Client: How does an antibody grip helices covered in charged and polar side chains, with only scattered hydrophobic ones? That is the problem posed by this WXG100 family type VII secretion target from Actinomycetes.

Target: MSNLRGGNLEEMRLMSKMFSENAGKLNGIISVLNSRTAGSEHIWTGPAADRFRTAWSEARASFEKMRLALDEASTAVNKSAQNIETATR

Starting Fv: VH: QVQLVQSGAEVKKPGASVKVSCKASGYSSRIPFINWVRQAPGQGLEWMGWIYSSSGITNYAQKVQGRVTMTADTSTSTAYMDLRSLRSDDTAVYYCAREYRPDSSYYYYIMDVWGQGTTVTVSS VL: DIVMTQTPLSLSVTPGQPASISCKSSQSFVSKYSNLRFYWYLQKPGQPPQLLIYEGSKRASGVPDRFSGSGSGTDFTLKISRVEAEDVGIYYCMQALQSPYTFGQGTKVEIK

Structure prediction before any mutation:
């Protein structure tokens, strides 16, 4: 793999950092919504409330997979930058 | 071995500005993230933000947004933190710290090398 | 902002005895694999902070194996199996899960 511009490794490492930062933000969103949903047991009961909390539990699993995908993307970009750096020395 | 050497102590009046420098020696071809962290007397650590030195892209803590400017000069391997409109509660030791991803390990960044600290005193 | 709460804030330990410091996060770290953005630092008297533990449990280079980190979700622990004189200082937990990065209040460890 050839990179004809010297700044590409630097841009890739910044991109890797940005994916990592956004994975952290998504963790925060999941954490806040999960806390609010768990706390709703004290103020909202009945079949509709139970269905909502079950649906959130299922949705949470999907959001956690998305968060992991962001971290894996960050890692993949970083690994690619390292491989390019090693190959060009 | 990488070292971060910071500028000397400063005494300022309220309303003034201060610019702290952080010079890297042993700096590799990798371009690090430089974090700024301060510590008020007898208190804990407070993160102020980071700069990616090669691009000048920054990420500031909301608490200091609008009063802080972080810059870097790659030709001298020096990062700068400029804090404006100083108040007495800005009295602190200001640290710079290198943040980077040390190997092919997935996911983590570390702040392993810290400057010696710069004492900034803001008093009437 | 994520609030990191340490307990205790002060420890006085006989040399050679174990010590344990707890850190509780106001937000959960939802994955315990590659996404743990939790750290421990030691600040010895008159020195800048030094990294002890990253990713919740991994020791930084040069850190003795008497230091260990553990935890998940909101609860994290730093243990020192045998405290030595060189371990004196203030221990901070830190999260880099989201901006602003935040530290606990610190736990001062002293030798009796």
């Amino acid at each position: 793999m050839s990179n004809l511009r010297g700044g590409n490794l630097e841009e890739m490492r910044l991109m890797s950092k940005m994916f990592s930062e956004n994975a952290g933000k998504l963790n925060g969103i999941i954490s806040v919504l999960n806390s609010r949903t768990a706390g709703s047991e004290h103020i909202w009961t009945g079949p509709a409330a139970d269905r909502f909390r079950t649906a959130w539990s299922e949705a949470r699993a999907s959001f956690e997979k998305m968060r992991l995908a962001l971290d894996e993307a960050s890692t993949a970009v970083n690994k690619s930058a390292q491989n390019i750096e090693t190959a060009t020395r | 071995q990488v070292q971060l050497v910071q500028s000397g102590a400063e005494v300022k009046k309220p309303g003034a500005s201060v610019k702290v420098s952080c010079k890297a020696s042993g700096y590799s071809s990798r371009i690090p993230f430089i974090n700024w962290v301060r510590q008020a007397p007898g208190q804990g650590l407070e993160w102020m933000g980071w700069i990616y030195s090669s691009s000048g892209i920054t990420n500031y803590a909301q608490k200091v947004q609008g009063r802080v400017t972080m810059t870097a000069d790659t030709s001298t391997s020096t990062a700068y933190m400029d804090l404006r409109s100083l108040r007495s509660d800005d009295t602190a030791v200001y640290y710079c710290a290198r943040e980077y991803r040390p190997d092919s390990s997935y996911y983590y960044y570390i702040m392993d090398v810290w400057g010696q600290g710069t004492t900034v005193t803001v008093s009437s | 902002d994520i609030v990191m709460t340490q307990t205790p804030l002060s420890l006085s330990v006989t040399p050679g005895q174990p010590a344990s410091i707890s850190c509780k996060s106001s937000q959960s770290f939802v994955s315990k694999y590659s996404n743990l953005r939790f750290y421990w630092y030691l600040q010895k008297p008159g020195q800048p902070p030094q990294l002890l533990i990253y990713e919740g449990s991994k020791r930084a280079s040069g850190v003795p194996d008497r230091f260990s980190g553990s935890g998940s979700g909101t609860d994290f622990t730093l243990k020192i199996s045998r405290v030595e004189a060189e371990d004196v200082g203030i221990y901070y937990c830190m999260q880099a899960l989201q901006s602003p990065y935040t530290f606990g209040q610190g736990t001062k460890v002293e030798i009796k």

Consultant: It has to offer polar groups partners that make up for the water they lose. Every structure and binding effect here is computed, not measured. Numbering is sequential along each chain; binder residues are labelled heavy or light, and the others belong to the target. Each trial builds on the incumbent, the best design so far.

Client: Take heavy Y106P/Y109F. Heavy Y106 grazes the target's T75 and K79, while heavy Y109 hydrogen-bonds to S16 and the K17 backbone and rests on K17. Is the predicted binder stronger or weaker?

Consultant: Neither; it is comparable, so the start remains the incumbent. The proline brushes T75 and N78. The phenylalanine keeps the K17 packing without the hydrogen bonds, which suggests they are dispensable in this pairing.

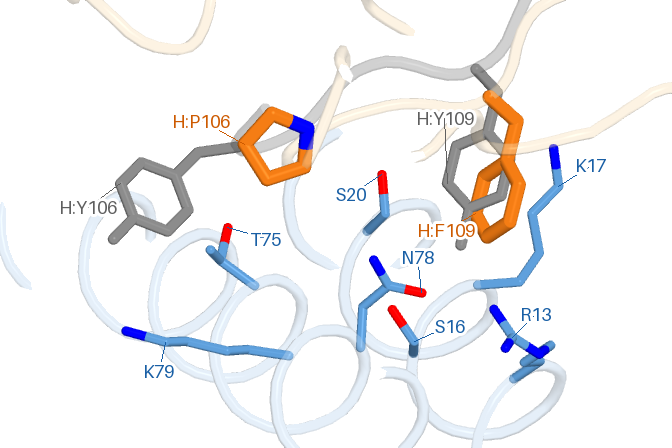
Heavy Y106P/Y109F near target S16, K17, T75 and N78, with old side chains gray, new ones orange and target residues blue. Each close-up shows one of several predicted models, with close polar atoms joined by dashes; some don't hold up in repeat predictions, and the text doesn't count them.

Client: Heavy S54 just reaches E10, and light Y33 has no steady contact. Can heavy S54A with light Y33F out-bind the incumbent?

Consultant: Yes, it is predicted to, and both substitutions carry forward. The alanine sits against E10, the phenylalanine meets L68, and heavy S104 gains contact with K79. Shedding hydroxyls probably eases burial against leucine and glutamate's carbon chain, though the credit can't be divided.

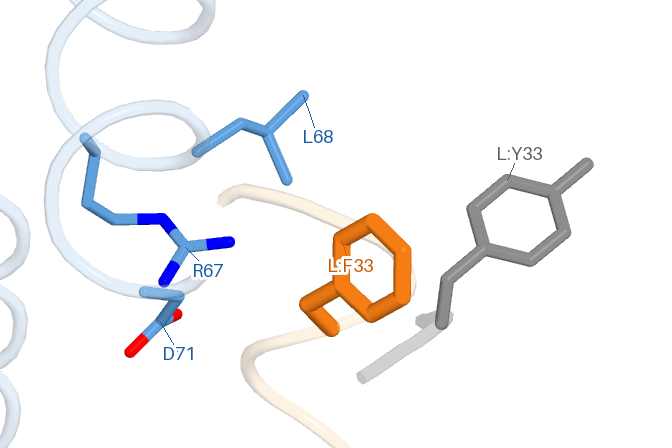
Light Y33F beside target R67, L68 and D71.

Client: Heavy F33 lies on L14 and K17, and light Q98 skims G24, K25 and G28. Is heavy F33V with light Q98L worth pursuing for binding?

Consultant: No, predicted binding is far worse, and no reliable complex emerges. Valine may be too short to cover the leucine and the lysine's stem, but losing the light-chain amide could also matter.

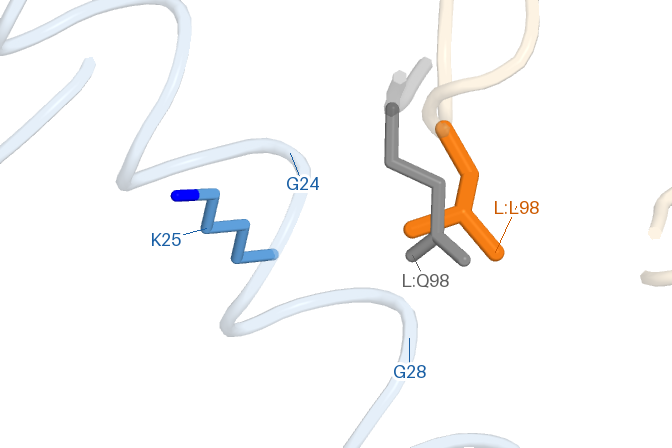
Light Q98L beside target G24, K25 and G28.

Client: Consider heavy Y109E with light R37G. The tyrosine holds S16 and K17. The arginine hydrogen-bonds to S20's side chain and backbone and forms a salt bridge with D71, though it lies near the like-charged R67. Stronger or weaker?

Consultant: Much weaker in the prediction, with no dependable placement. Glycine cannot supply the arginine's bonds, and glutamate replaces a packing ring with a charge that is costly to bury. Either could be responsible.

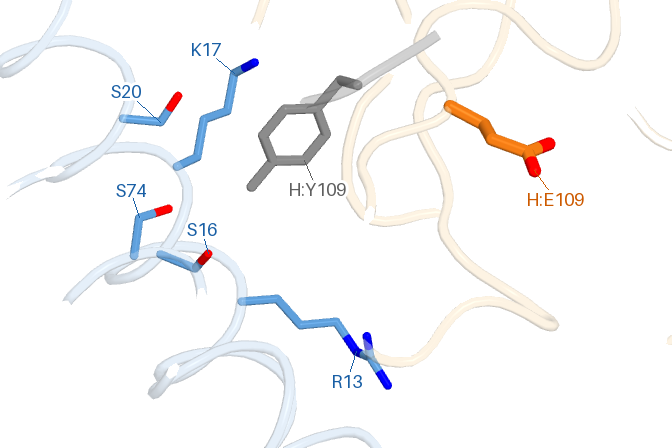
Heavy Y109E near target R13, S16, K17 and S20.

Client: Heavy R101 hydrogen-bonds to S16, S74 and T75 and leans on N78. Can heavy R101Y, together with light R37K at the S20 and D71 contact, beat the incumbent?

Consultant: No, it is predicted to fall far short, and its pose is uncertain. Arginine's flat guanidinium donates hydrogen bonds in several directions. Tyrosine can't copy that, and lysine keeps the charge without the geometry, so both sites plausibly suffer.

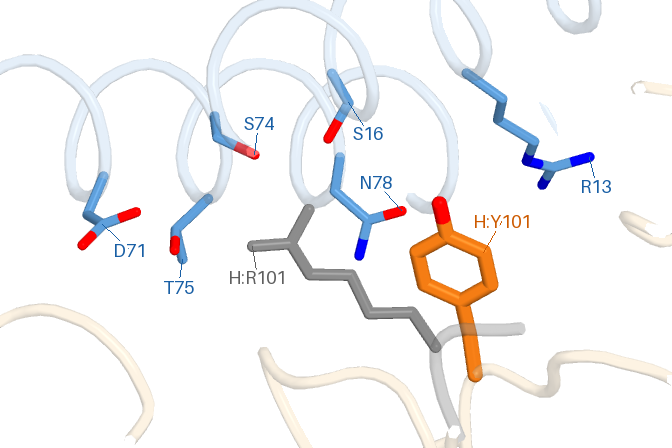
Heavy R101Y, with the variant laid onto the earlier design's pose, near target S16, S74, T75 and N78.

Client: Is heavy N59T/Y109F worth pursuing? Heavy N59 only brushes E21, and heavy Y109 still engages S16 and K17.

Consultant: No, it is expected to bind worse. Neither new residue keeps a steady contact, heavy I57 leaves L14, and heavy Y107 leaves T75. Since heavy Y109F appeared in a tie earlier, the threonine or the changed surroundings may explain the difference.

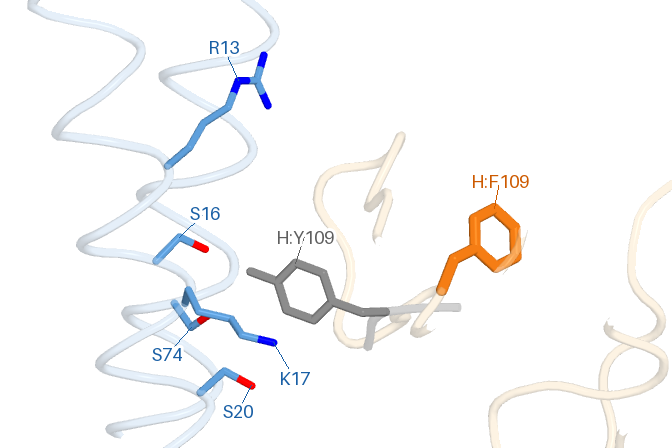
Heavy Y109F near target S16, K17 and S20.

Client: What about heavy R101S with light F33A? The arginine bonds to S16, S74 and T75, and the phenylalanine covers L68. Would you call that stronger or weaker?

Consultant: Far weaker, as modelled, and the docking is unresolved. Both side chains shrink sharply, so serine probably can't span the polar cluster while alanine leaves the leucine uncovered.

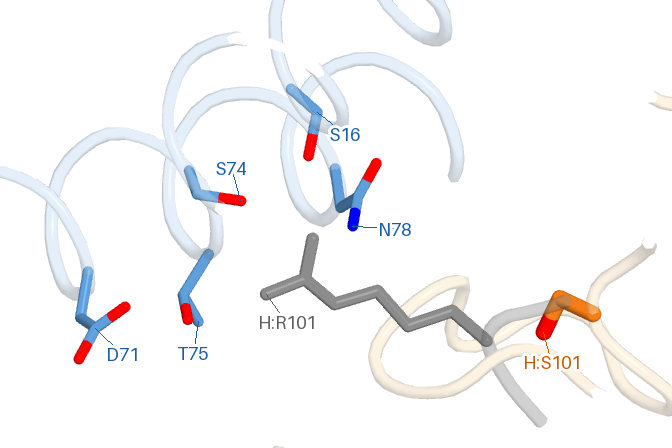
Heavy R101S near target S16, S74, T75 and N78.

Client: Can heavy R101Q with light Y101F out-bind the incumbent? The arginine serves that same cluster, and the tyrosine hydrogen-bonds to K17 and E21.

Consultant: No, the prediction has it falling short, without a trustworthy pose. Glutamine is polar but shorter and uncharged, and phenylalanine lacks the hydroxyl that can accept from lysine and donate to glutamate. Their separate costs are unknown.

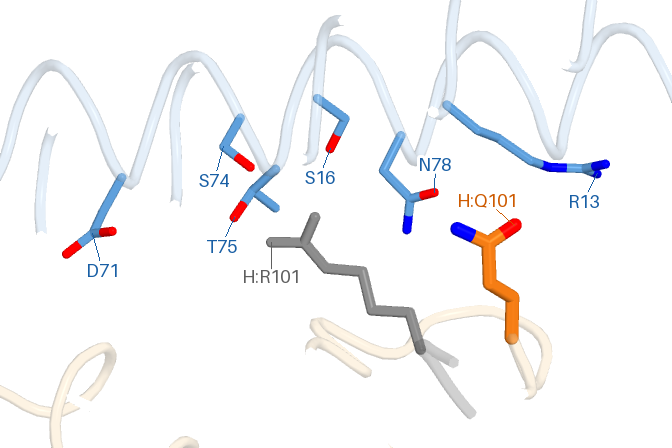
Heavy R101Q near target S16, S74, T75 and N78.

Client: Heavy S104 touches K79 and bonds to Q82 through its backbone, next to heavy R101's contacts with S74, T75 and N78. Is heavy R101N/S104E worth pursuing?

Consultant: No, computed binding is much worse, and no convincing arrangement appears. Glutamate could in principle pair with K79, but any benefit seems swamped, perhaps because asparagine lacks arginine's reach.

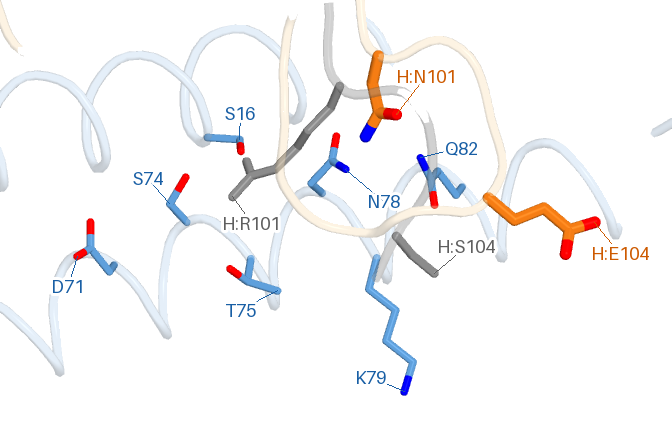
Heavy R101N/S104E near target S16, S74, T75, K79 and Q82.

Client: Heavy Y107 rests on T75, and light S31 hydrogen-bonds to R67. Does heavy Y107F with light S31T give a stronger or weaker binder?

Consultant: Weaker, by prediction. The phenylalanine spreads over T75, N78 and K79, but the threonine loses steady contact. Heavy S104 also leaves K79, and heavy Y109 loses its S16 bond. Threonine's branch may fit this loop poorly, or the ring may displace its neighbours.

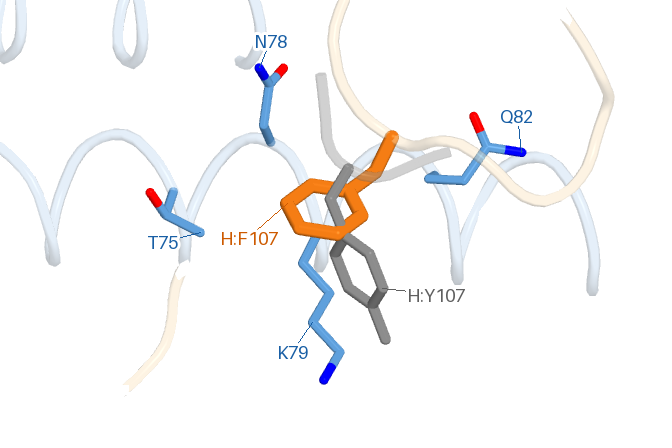
Heavy Y107F, with the old binder laid onto the new pose, near target T75, N78 and K79.

Client: Heavy Y108 hydrogen-bonds to D71, and light F33 sits on L68. Can heavy Y108F with light F33G outdo the incumbent?

Consultant: No, it falls short in the model. The new phenylalanine only grazes S16 and N78, and the glycine holds nothing steadily. The binder shifts: light Q98 meets G24, but heavy R101 loses its bonds to S16, S74 and T75. The removed groups may help position that arginine.

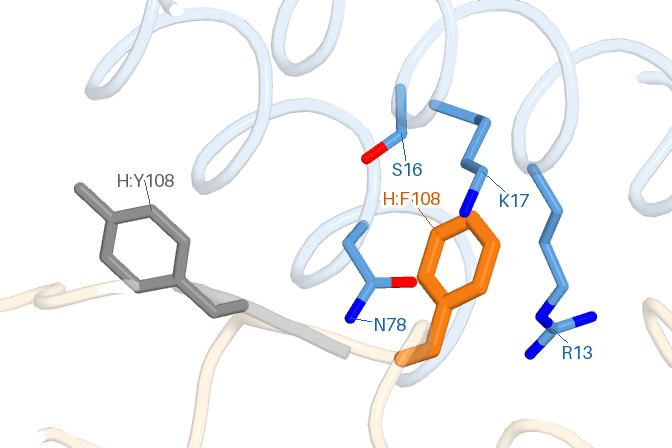
Heavy Y108F, with the old binder laid onto the new pose, near target S16, K17 and N78.

Client: Is heavy I57V with light S31G worth pursuing? The isoleucine contacts L14, and the serine bonds to R67.

Consultant: Yes, it is predicted to bind better and becomes the incumbent. Valine still reaches L14, while glycine merely skims E64 and R67. Heavy R30 gains a salt bridge with E85, heavy I31 meets E10, and heavy R101 trades its T75 bond for the S74 backbone. Smaller residues may let the loops settle, with the serine's bond apparently expendable.

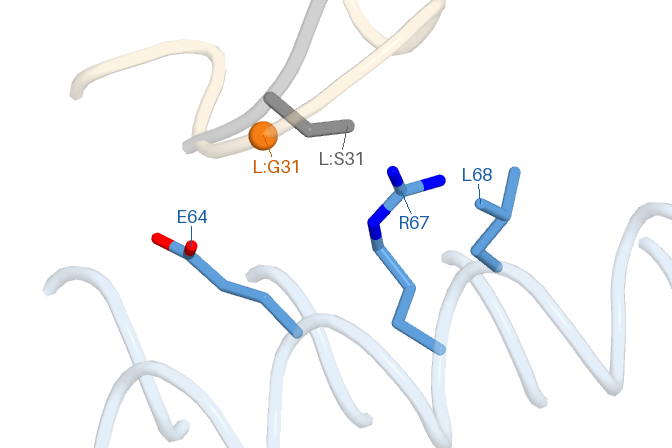
Light S31G beside target E64, R67 and L68.

Client: Heavy Y108 now both bonds to and presses on D71. Light K32 lies on L68 and bonds to R67 through its backbone. With heavy Y108F and light K32P, is binding stronger or weaker?

Consultant: Weaker, according to the prediction. Proline keeps the backbone bond but not the L68 packing, and phenylalanine loses steady contact. Heavy R101 swaps back to T75, and contacts with E10 and K79 lapse elsewhere. Both trials with heavy Y108F lose ground, which points to the hydroxyl without isolating it.

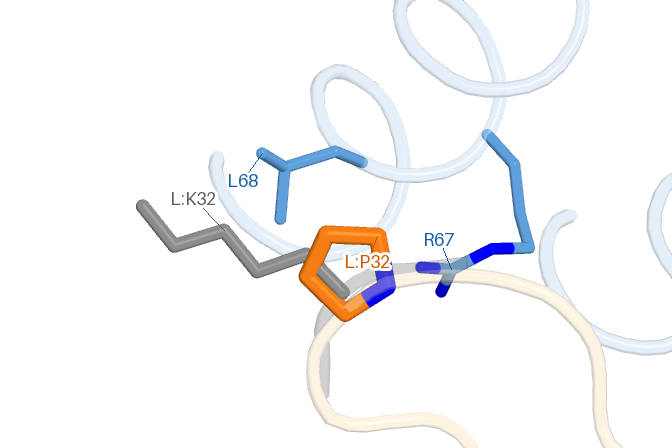
Light K32P beside target R67 and L68.

Client: Heavy R101 currently bonds to S16 and S74 and touches N78, while light L97 rests on N27. Can heavy R101H with light L97N out-bind the incumbent?

Consultant: No, it is expected to fall short. Histidine finds no steady partner, and asparagine just reaches G24. The binder moves, gaining a bond from light Q27 to the target's N27 but losing packing on E10, M18 and K79. Insufficient reach at heavy 101 would fit every replacement tried, except that tyrosine is long, so donor geometry probably matters too.

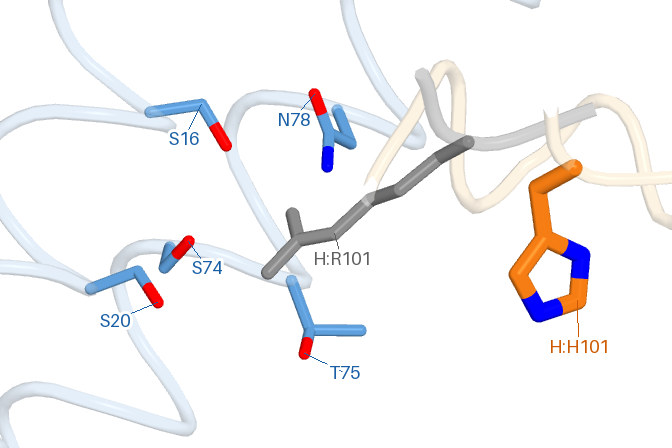
Heavy R101H near target S16, S74, T75 and N78.

Client: Heavy S55 grazes L14, and light R37 bonds to S20 and pairs with D71. Is heavy S55A with light R37S worth pursuing?

Consultant: No, modelled binding is far worse. Alanine brushes E11 and L14, while the new serine has no steady contact. Light S99 gains a bond to E21, but light K32's bond to R67 goes, as does packing on E10 and Q82. Losing the arginine's network is the likelier cause, as with glycine and lysine there.

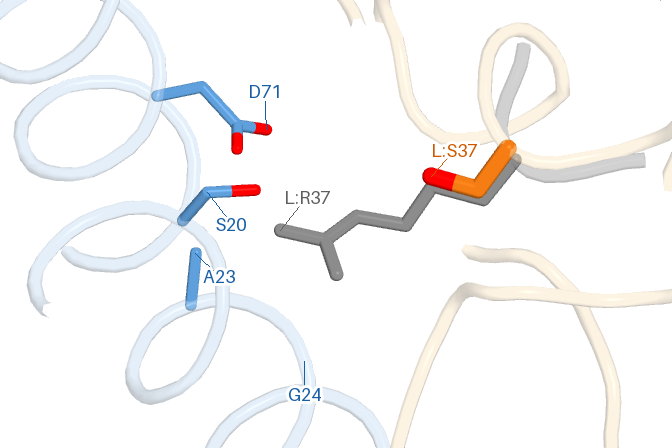
Light R37S near target S20, G24 and D71.

Client: Heavy P102 has no steady contact, and light K32 engages R67 and L68. Would you call heavy P102D with light K32P stronger or weaker?

Consultant: Stronger, as predicted, so both join the incumbent. Proline retains the R67 backbone bond and the L68 packing, while aspartate only skims N78. Heavy D103 meets Q82, heavy Y106 meets T75, and heavy R101 regains its T75 bond, although some E10 and E21 contacts fade. Light K32P lost ground alongside heavy Y108F, so its partner matters; removing the heavy-chain proline may let that loop reseat.

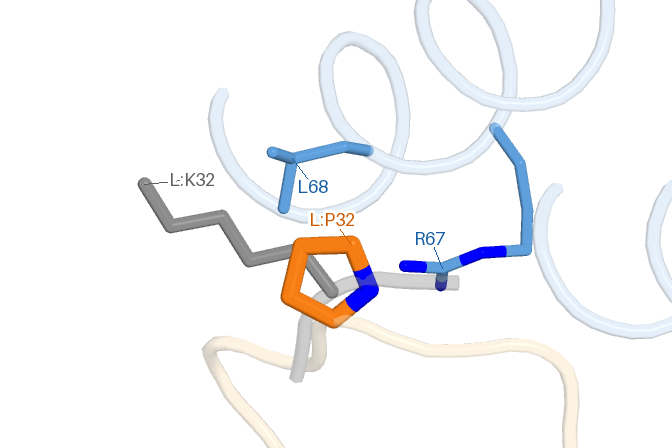
Light K32P against target R67 and L68.

Client: Heavy R30 bonds to Q82 and lies against R13 despite their like charges. Heavy Y108 now rests on K17 and S20. Can heavy R30D/Y108Q beat the incumbent?

Consultant: No, it falls short in the prediction. Neither replacement holds a steady contact. Heavy Y52 and heavy Y109 gain bonds to the target's backbone, but heavy D103 leaves Q82 and heavy Y106 leaves K79. Aspartate looks complementary to R13 yet may be too short, and glutamine lacks the ring's packing surface.

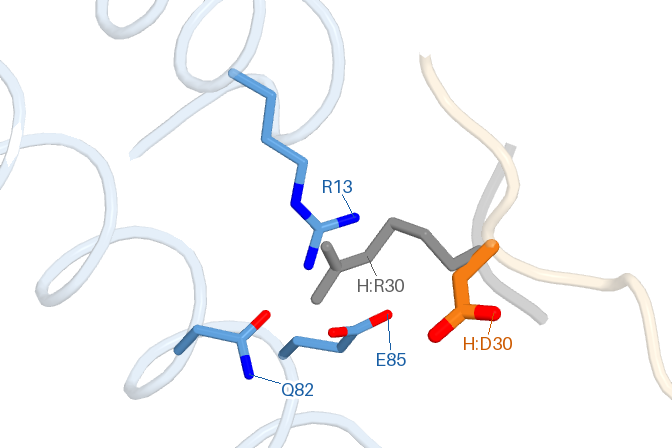
Heavy R30D near target R13, Q82 and E85.

Client: Heavy Y106 lies across T75, N78 and K79, and light L97 covers G24 and N27. Is heavy Y106W with light L97H worth pursuing?

Consultant: No, it is predicted to bind far worse. Tryptophan offers only a backbone bond to N78, and histidine hardly reaches G24 and N27. Despite gains at E10 and the K17 backbone, heavy Y108 leaves K17 and S20, and light Q27 loses its N27 bond. The new rings probably fit these surfaces poorly.

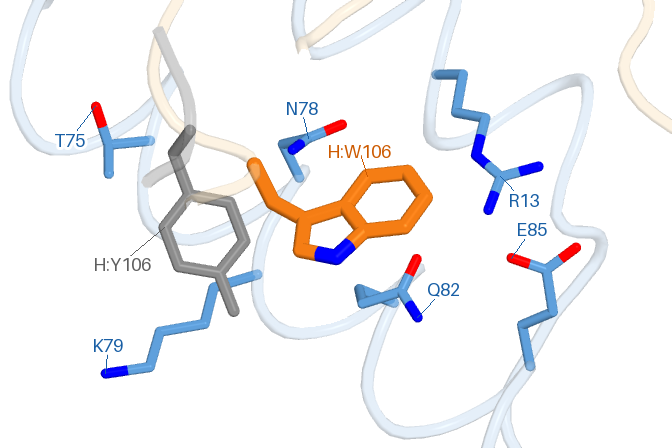
Heavy Y106W near target T75, N78 and K79.

Client: Which design is best overall?

Consultant: The one carrying heavy S54A/I57V/P102D and light S31G/K32P/Y33F. Its predicted binding is far better than the start's, and its interface is modelled with confidence.

Final Fv: VH: QVQLVQSGAEVKKPGASVKVSCKASGYSSRIPFINWVRQAPGQGLEWMGWIYSASGVTNYAQKVQGRVTMTADTSTSTAYMDLRSLRSDDTAVYYCAREYRDDSSYYYYIMDVWGQGTTVTVSS VL: DIVMTQTPLSLSVTPGQPASISCKSSQSFVGPFSNLRFYWYLQKPGQPPQLLIYEGSKRASGVPDRFSGSGSGTDFTLKISRVEAEDVGIYYCMQALQSPYTFGQGTKVEIK

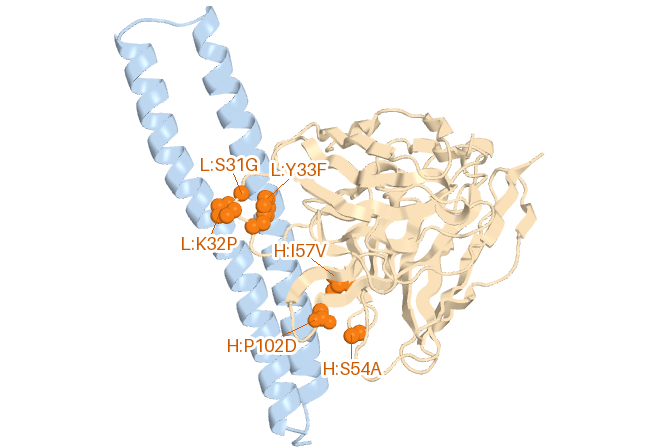
The whole final complex, with the target pale blue, the binder pale orange and side chains that differ from the start as orange spheres.

Client: What does this target want from a binder?

Consultant: The predictions favor arginine at heavy 101 for S16, S74 and T75, and at light 37 for S20. Around K17, they favor heavy E99's salt bridge, light Y101's hydroxyl, which also reaches E21, and the rings of heavy F33, W50 and Y108. Heavy A54 and V57 suit E10 and L14, heavy Y106 covers T75, N78 and K79, and light L97 covers G24 and N27. In the first light-chain loop, glycine, proline and phenylalanine at 31 to 33 accompany packing on R67 and L68 and backbone bonds to R67 and D71.

They argue against replacing either arginine, shrinking either chain's F33, removing heavy Y108's hydroxyl or ring, and reversing a charge without regard to reach. Because substitutions come in pairs, each single-position preference remains an inference.